The starting design is a helical minibinder of 88 residues, set against an ABC transporter ATPase from Flavobacteriales.

Target: MKVAFDKLPLEAKVWMYQTNSFITSEMESRINQFGDEFLMNWESHGIPVEGSIDVLKGHFIRIAAFTDEPSMCGRAQDAQVNLVKQLEVDLHIQLMDRLLLAFQGLEELNFVEMSNVADGINSGSIKAETVFYNNLVGSKEEFVAAWEVSASSSWLDRFF

Starting binder: MSEEKSEEEKLLEEMRRQEELLFQFFVNLIFKEIRKKKKLTEEDIADYAADIEDFLENLPISSEFKEKLKKKYMKEFLKEVKKKLKKQ

In silico complex, binder last:
């Protein structure tokens, strides 16, 4: 059941996906079309999941979900992963590379492989104040507080 | 009969592997800090353990897999702590 993100409770579960490909307006429209159909049929233990799917910054897909149940069932969680895989195929983009980190550049996002992060910080191309997109957030509360933060305000603070 | 892994199950396993690689990277950062400490205190040990657990809790994986990773990496953490305490 589609529910706008701002209407979901703070405990709503969040999954962040990113791509280093730019998501065009046409691609976003297709994501919204597939997403709306998915949300219409999304259930956990036979109960409709209240959810939203949104494109952010031309590079991220935020999937959020709430149920009154203590935990969402594994089939419901797997269903959103399958949606993301379907989007990868239909749009010809990668959304599931968890070892690619996104930082705000001058006019566009800079994507850095995990293995290169230390070198980027040592060279000064990634600074403590550089905006980092922390896709490890798992709830709406964490997303609002900690998704878009300075690198030193994230788990990367240990480099600084 | 249906031991065959579905395409969905293969995708989930790949995601878990990448999440574990990310977690291992973070834990190794903690181990480097432990090795550099002049003196490792009980408060430091508790803080590092909490940092490892907090990072793990935020991974987008099942609670069952989180428990598996916690057991594995907390064992390694304790080994690093014991090694450090013997040297100081």
């Amino acid at each position: 059941m589609k529910v706008a993100f701002d209407k979901l409770p703070l405990e709503a579960k969040v999954w962040m996906y990113q791509t280093n490909s730019f998501i065009t307006s046409e691609m976003e429209s297709r994501i919204n079309q597939f997403g709306d159909e998915f949300l219409m049929n999304w259930e956990s233990h036979g109960i409709p999941v209240e959810g939203s799917i949104d494109v952010l910054k031309g590079h991220f897909i935020r999937i959020a979900a709430f149920t009154d149940e203590p935990s969402m069932c594994g089939r419901a969680q797997d269903a959103q992963v399958n949606l993301v895989k379907q989007l990868e195929v239909d749009l010809h983009i990668q959304l599931m590379d968890r070892l690619l980190l996104a930082f705000q550049g001058l006019e566009e996002l800079n994507f850095v492989e995990m293995s290169n992060v230390a070198d980027g910080i040592n060279s000064g191309s990634i600074k403590a104040e550089t905006v980092f997109y922390n896709n490890l957030v798992g709830s709406k509360e964490e997303f609002v507080a900690a998704w878009e933060v300075s690198a030193s305000s994230s788990w990367l603070d240990r480099f600084f | 009969m249906s031991e065959e892994k579905s395409e969905e199950e293969k995708l989930l396993e790949e995601m878990r592997r990448q999440e574990e690689l990310l977690f291992q990277f973070f834990v190794n950062l903690i181990f480097k800090e432990i090795r550099k400490k002049k003196k490792l205190t009980e408060e430091d040990i508790a803080d590092y353990a909490a940092d490892i657990e907090d990072f793990l809790e935020n991974l987008p994986i099942s609670s069952e897999f989180k428990e598996k990773l916690k057991k594995k990496y907390m064992k390694e953490f304790l080994k690093e702590v014991k090694k450090k305490l013997k040297k100081q």

The binder's first helix runs from target Asp78, Val81 and Met96, past Arg98 and Leu99, to a hydrophobic patch around Met114, Trp155 and Phe159. Its second helix meets target Leu136 and Trp155, and both helices form salt bridges with target Arg158. Every complex here is modeled, and every binding outcome is predicted rather than measured. All swaps are made in the binder, on the baseline: the best design so far.

## Design 1

Q: Glu33 and Asp51 both form salt bridges with target Arg158. What happens with valine in place of Glu33 and glutamine in place of Asp51?

A: Predicted binding is essentially unchanged, so the starting design remains the baseline. Val33 still touches Arg158, and Gln51 hydrogen-bonds to it. Neutral contacts seem adequate here.

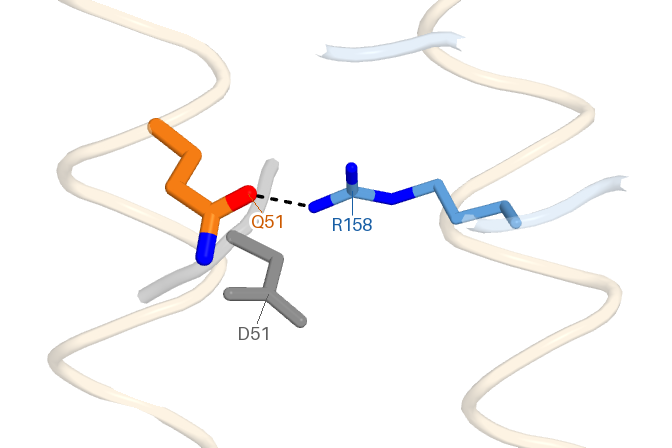
Glutamine in place of Asp51 beside target Arg158, with the old side chain gray, the new one orange and the target blue. Only one of the repeated predictions is pictured each time, with dashes for its possible hydrogen bonds; some don't hold up in repeat predictions, and the text doesn't count them.

## Design 2

Q: Leu11 touches target Val81, Lys85 and Met96; Leu22 touches Met114, Leu136 and Trp155; Ile30 touches Arg158. What about methionine in place of Leu11, phenylalanine in place of Leu22 and alanine in place of Ile30?

A: Predicted binding is reduced. The model cannot place the binder reliably. A ring at position 22 may crowd its neighbors, but any of the swaps could be responsible.

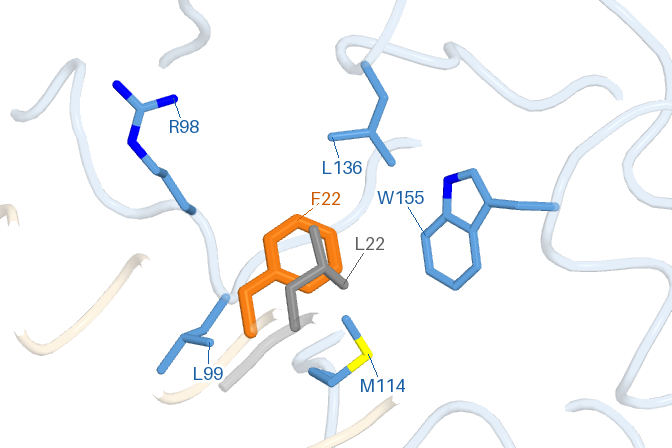
Phenylalanine in place of Leu22, near target Met114, Leu136 and Trp155.

## Design 3

Q: Met15 rests on target Val81 and Met96, and Phe55 on Leu136 and Trp155. How does the binder fare with valine in place of Met15 and glutamine in place of Phe55?

A: The predicted loss is large. No dependable complex emerges. Valine may lack the reach, and polar glutamine may suit the hydrophobic patch poorly.

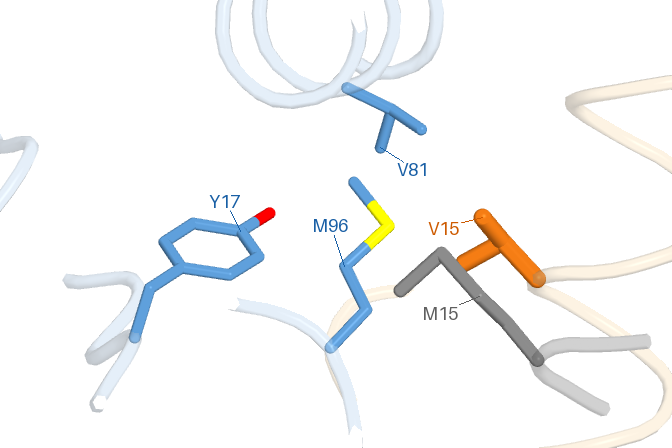
Valine in place of Met15, near target Val81 and Met96.

## Design 4

Q: Leu12 lies against target Asp78 and Val81. What follows from phenylalanine in place of Leu12, with methionine in place of Phe55, the neighbor of target Leu136 and Trp155?

A: The pair is predicted to impair binding. Phe12 additionally reaches Asn82, but Met55 and binder Leu22 both lose Trp155. Perhaps the larger residue at 12 shifts how the binder sits.

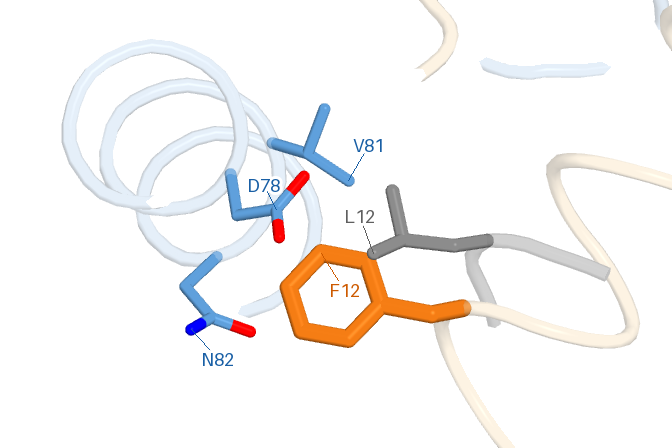
Phenylalanine in place of Leu12, with target Asp78, Val81 and Asn82.

## Design 5

Q: Phe25 contacts target Met114, Trp155 and Phe159. What if we put methionine in place of Phe25, isoleucine in place of Leu12 (by target Asp78 and Val81), and methionine in place of Phe55 (by Leu136 and Trp155)?

A: Predicted binding holds about level, and the baseline stays. Ile12 keeps leucine's partners, and Met55 keeps Trp155. Binder Met25 and Leu22 lose Trp155, while Gln18 and Leu22 gain target Leu99, possibly compensating. Met55 evidently can be tolerated.

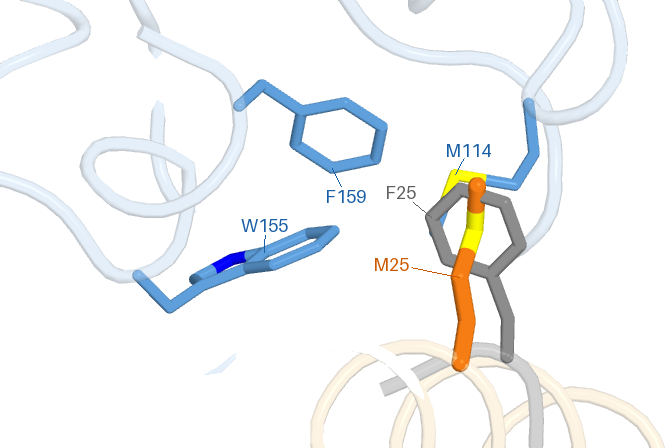
Methionine in place of Phe25, near target Met114, Trp155 and Phe159.

## Design 6

Q: Leu11 and Leu12 flank target Val81, and Glu19 forms a salt bridge with target Arg98. What comes of lysine in place of both Leu11 and Leu12, plus leucine in place of Glu19?

A: By the model, this design is less likely to bind. Lys12 pairs with Asp78, but both lysines leave Val81, Lys11 also leaves Met96, and Leu19 touches Arg98 without a salt bridge. The new charge pair apparently cannot repay those losses.

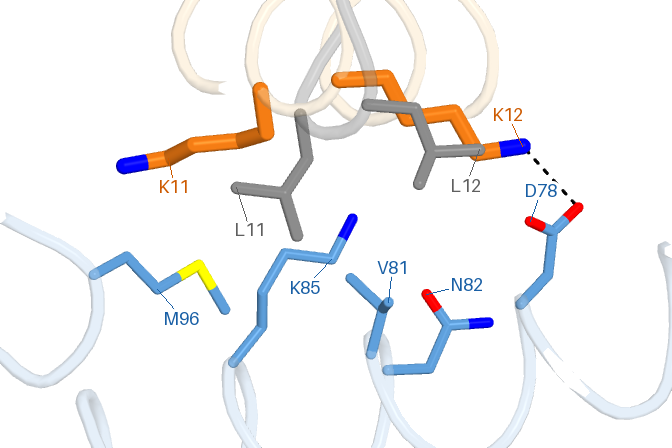
Lysine in place of Leu11 and Leu12, near target Asp78, Val81, Lys85 and Met96.

## Design 7

Q: Glu8 hydrogen-bonds to target Asn82 near the like-charged Asp78, Leu11 reaches target Met96, and Gln18 hydrogen-bonds to the backbone of target Arg98. What about arginine in place of Glu8, methionine in place of Leu11 and glutamate in place of Gln18?

A: The result is a predicted loss. Arg8 forms a salt bridge with Asp78 but leaves Asn82, and Met11 trades Met96 for Asn82. Glu18 loses the backbone bond and sits near target Asp97, where repulsion may add to the cost.

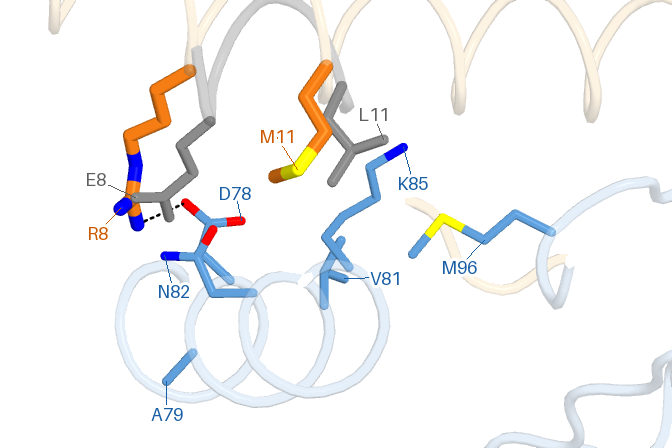
Methionine in place of Leu11 and arginine in place of Glu8, near target Asp78, Val81, Asn82 and Lys85.

## Design 8

Q: Glu19 pairs with target Arg98, and Ile30 leans on target Arg158. What do tyrosine in place of Glu19 and methionine in place of Ile30 do?

A: They are predicted to impair binding. With the binder's placement uncertain, contacts offer no explanation, though tyrosine may be too bulky beside Arg98.

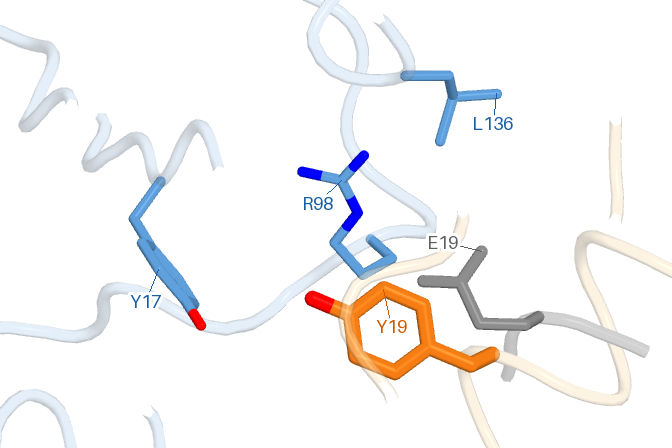
Tyrosine in place of Glu19, near target Arg98 and Leu136.

## Design 9

Q: Leu29 touches target Phe159, and Asp51 pairs with target Arg158. What happens with tyrosine in place of each?

A: Predicted binding is reduced. The model settles on no clear arrangement. Since position 51 has already accepted a neutral residue, bulk seems a likelier problem than lost charge.

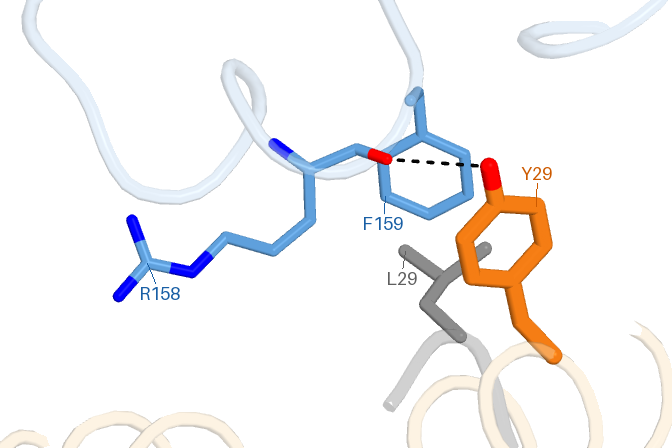
Tyrosine in place of Leu29, near target Arg158 and Phe159.

## Design 10

Q: Leu22 sits among target Met114, Leu136 and Trp155; Tyr48 grazes target Arg158, Asp51's partner. What about tyrosine in place of Leu22, phenylalanine in place of Tyr48 and tyrosine in place of Asp51?

A: Predicted binding is greatly reduced. The modeled placement is unreliable. Rings at 22 and 51 have each appeared in an earlier loss, so either may cause crowding.

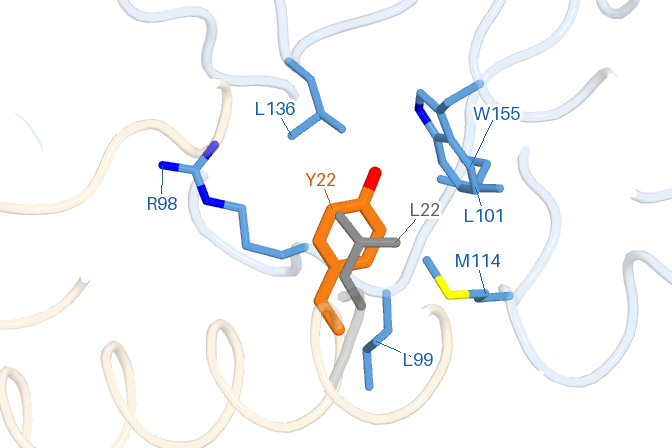
Tyrosine in place of Leu22, near target Leu99, Met114, Leu136 and Trp155.

## Design 11

Q: Glu8 bonds to target Asn82, Glu19 pairs with Arg98, and Phe26 lies on Trp155 and Arg158. What follows from aspartate in place of Glu8, leucine in place of Glu19 and asparagine in place of Phe26?

A: The model makes binding far less likely. It finds no trustworthy fit. Removing the ring from Trp155 is a plausible cause, though not an isolated one.

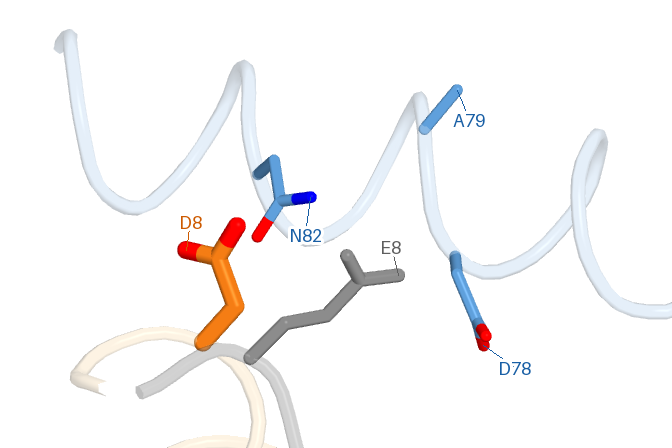
Aspartate in place of Glu8, laid onto the earlier design's pose near target Asp78 and Asn82.

## Design 12

Q: What if we combine phenylalanine in place of Glu19, the partner of target Arg98, with methionine in place of Phe55, which meets target Leu136 and Trp155?

A: A large predicted loss follows. The complex is too uncertain to read. Met55 was tolerated in design 5, so suspicion leans toward the ring at 19.

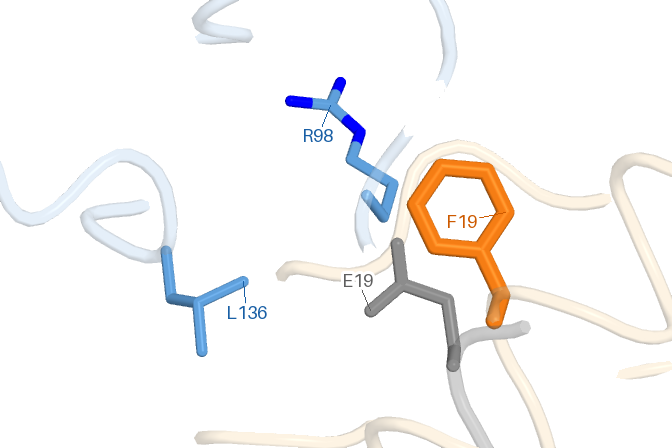
Phenylalanine in place of Glu19, near target Arg98 and Leu136.

## Design 13

Q: Phe55 and Asn58 both touch target Leu136, and Phe55 also meets Trp155. What about leucine in place of each?

A: This is predicted to impair binding severely. No credible arrangement appears, leaving the cause open. A hydrophobic neighbor apparently does not guarantee that leucine fits.

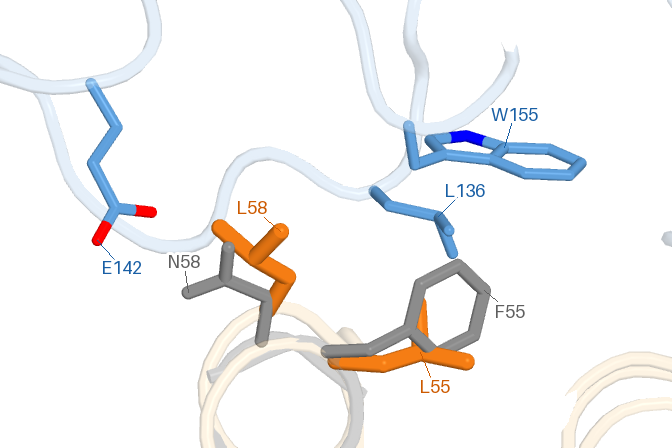
Leucine in place of Asn58 and Phe55, near target Leu136, Glu142 and Trp155.

## Design 14

Q: Met15 touches target Val81 and Met96, Glu19 pairs with Arg98, and Leu29 touches Phe159. What comes of glutamine in place of Met15, asparagine in place of Glu19 and alanine in place of Leu29?

A: Predicted binding is greatly improved, and this becomes the baseline, carrying all three swaps. Gln15 hydrogen-bonds to the backbone of Met96, Asn19 only brushes Arg98, and Ala29 meets both Arg158 and Phe159. Binder Gln18 gains target Leu99. Smaller side chains may let the helix settle closer while glutamine anchors it, but no swap alone can be credited. The salt bridge to Arg98 appears dispensable.

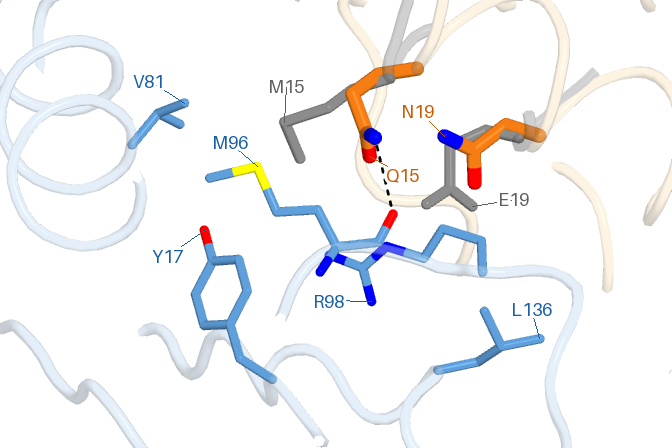
Glutamine in place of Met15 and asparagine in place of Glu19, near target Val81, Met96 and Arg98.

## Design 15

Q: Ile30 touches target Arg158, Glu33 pairs with it, and Asn58 now skims target Leu136 and Glu142. What about aspartate in place of Ile30, glutamine in place of Glu33 and phenylalanine in place of Asn58?

A: The predicted loss is large. Yet Asp30 forms a salt bridge with Arg158, Gln33 bonds to its backbone, and Phe58 rests on Leu136. These contacts do not explain the result.

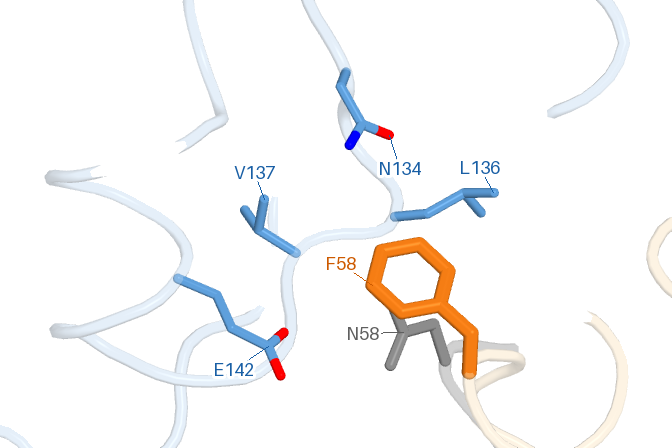
Phenylalanine in place of Asn58, near target Leu136 and Glu142.

## Design 16

Q: In this baseline, Leu11 touches target Met96, while Phe25 touches Met114, Val117, Trp155 and Phe159. What happens with valine in place of Leu11 and tyrosine in place of Phe25?

A: Predicted binding is improved, and both swaps join the baseline. Val11 touches Lys85 and Met96, and binder Glu8 gains contact with target Asn82. Tyr25 now lies on Met114 and Ser115. Compact valine may seat the helix better, or tyrosine's hydroxyl may suit the more polar surroundings.

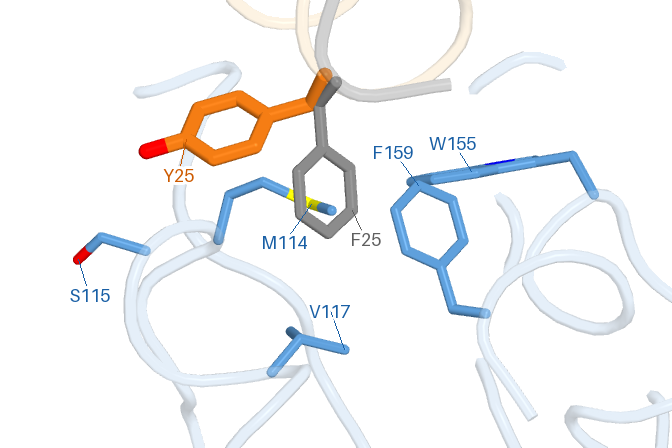
Tyrosine in place of Phe25, near target Met114, Ser115, Trp155 and Phe159.

## Design 17

Q: Asn58 now hydrogen-bonds to target Glu142 and the backbone of Leu136, while binder Glu76 has no lasting target contact. What about alanine in place of Asn58 and leucine in place of Glu76?

A: Predicted binding is about unchanged, so neither swap is kept. Ala58 only grazes Leu136, and Leu76 makes no stable contact either. Those hydrogen bonds seem to contribute little.

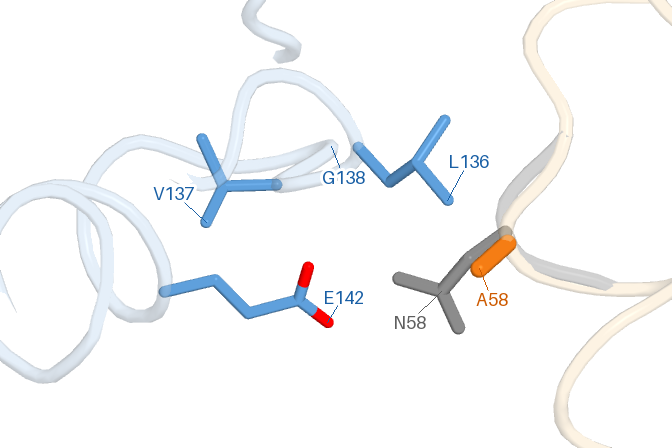
Alanine in place of Asn58, near target Leu136 and Glu142.

## Design 18

Q: Gln18 bonds to the backbone of target Arg98, and Leu59 touches target Leu136. What follows from tyrosine in place of Gln18 and glutamate in place of Leu59?

A: By the model, binding is far less likely. Tyr18 lies against Asp97 and Arg98, and binder Glu59 and Asn19 make polar contacts with Arg98. However, the backbone bond from position 18 disappears, Gln15 loses target Met96, and position 59 leaves Leu136. Those losses probably outweigh the new salt bridge.

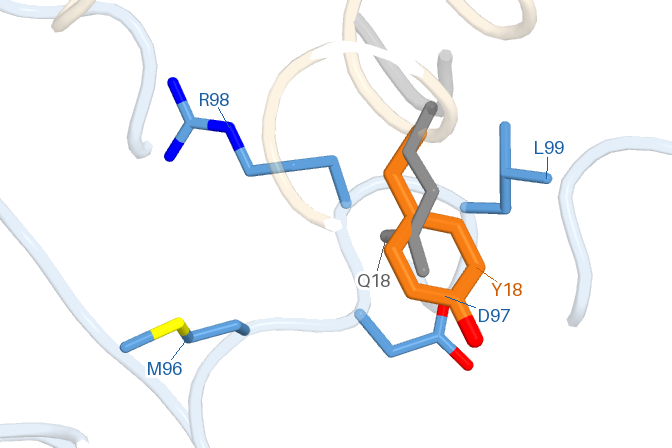
Tyrosine in place of Gln18, near target Met96, Asp97, Arg98 and Leu99.

## What the predictions favor

The best overall is design 16, carrying Val11, Gln15, Asn19, Tyr25 and Ala29. Its modeled interface is confident, and its predicted binding is greatly improved over the start.

Final binder: MSEEKSEEEKVLEEQRRQNELLFQYFVNAIFKEIRKKKKLTEEDIADYAADIEDFLENLPISSEFKEKLKKKYMKEFLKEVKKKLKKQ

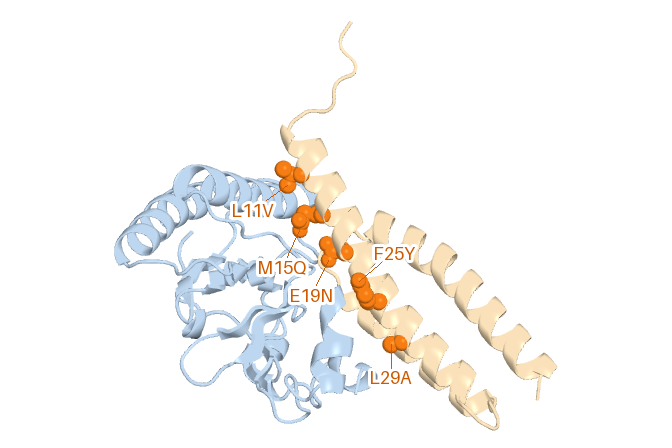
The whole final complex, with the target pale blue, the binder pale orange and the changed side chains as orange spheres.

Because the swaps come in groups, each preference is an inference. The predictions favor modest hydrophobic residues at binder positions 11 and 12, against target Val81 and Met96, and glutamines at 15 and 18, bonding to the backbone of target Met96 and Arg98. Binder Leu21, Leu22, Phe26, Phe55 and Leu59 cover the hydrophobic surface around target Leu99, Met114, Leu136 and Trp155, with Tyr25 alongside. Position 19 appears to prefer a small polar residue, and position 29 a small one.

The predictions discourage rings at binder positions 19, 22, 29 and 51, and large hydrophobic residues at 58. They also discourage giving up backbone hydrogen bonds or hydrophobic contacts to gain salt bridges.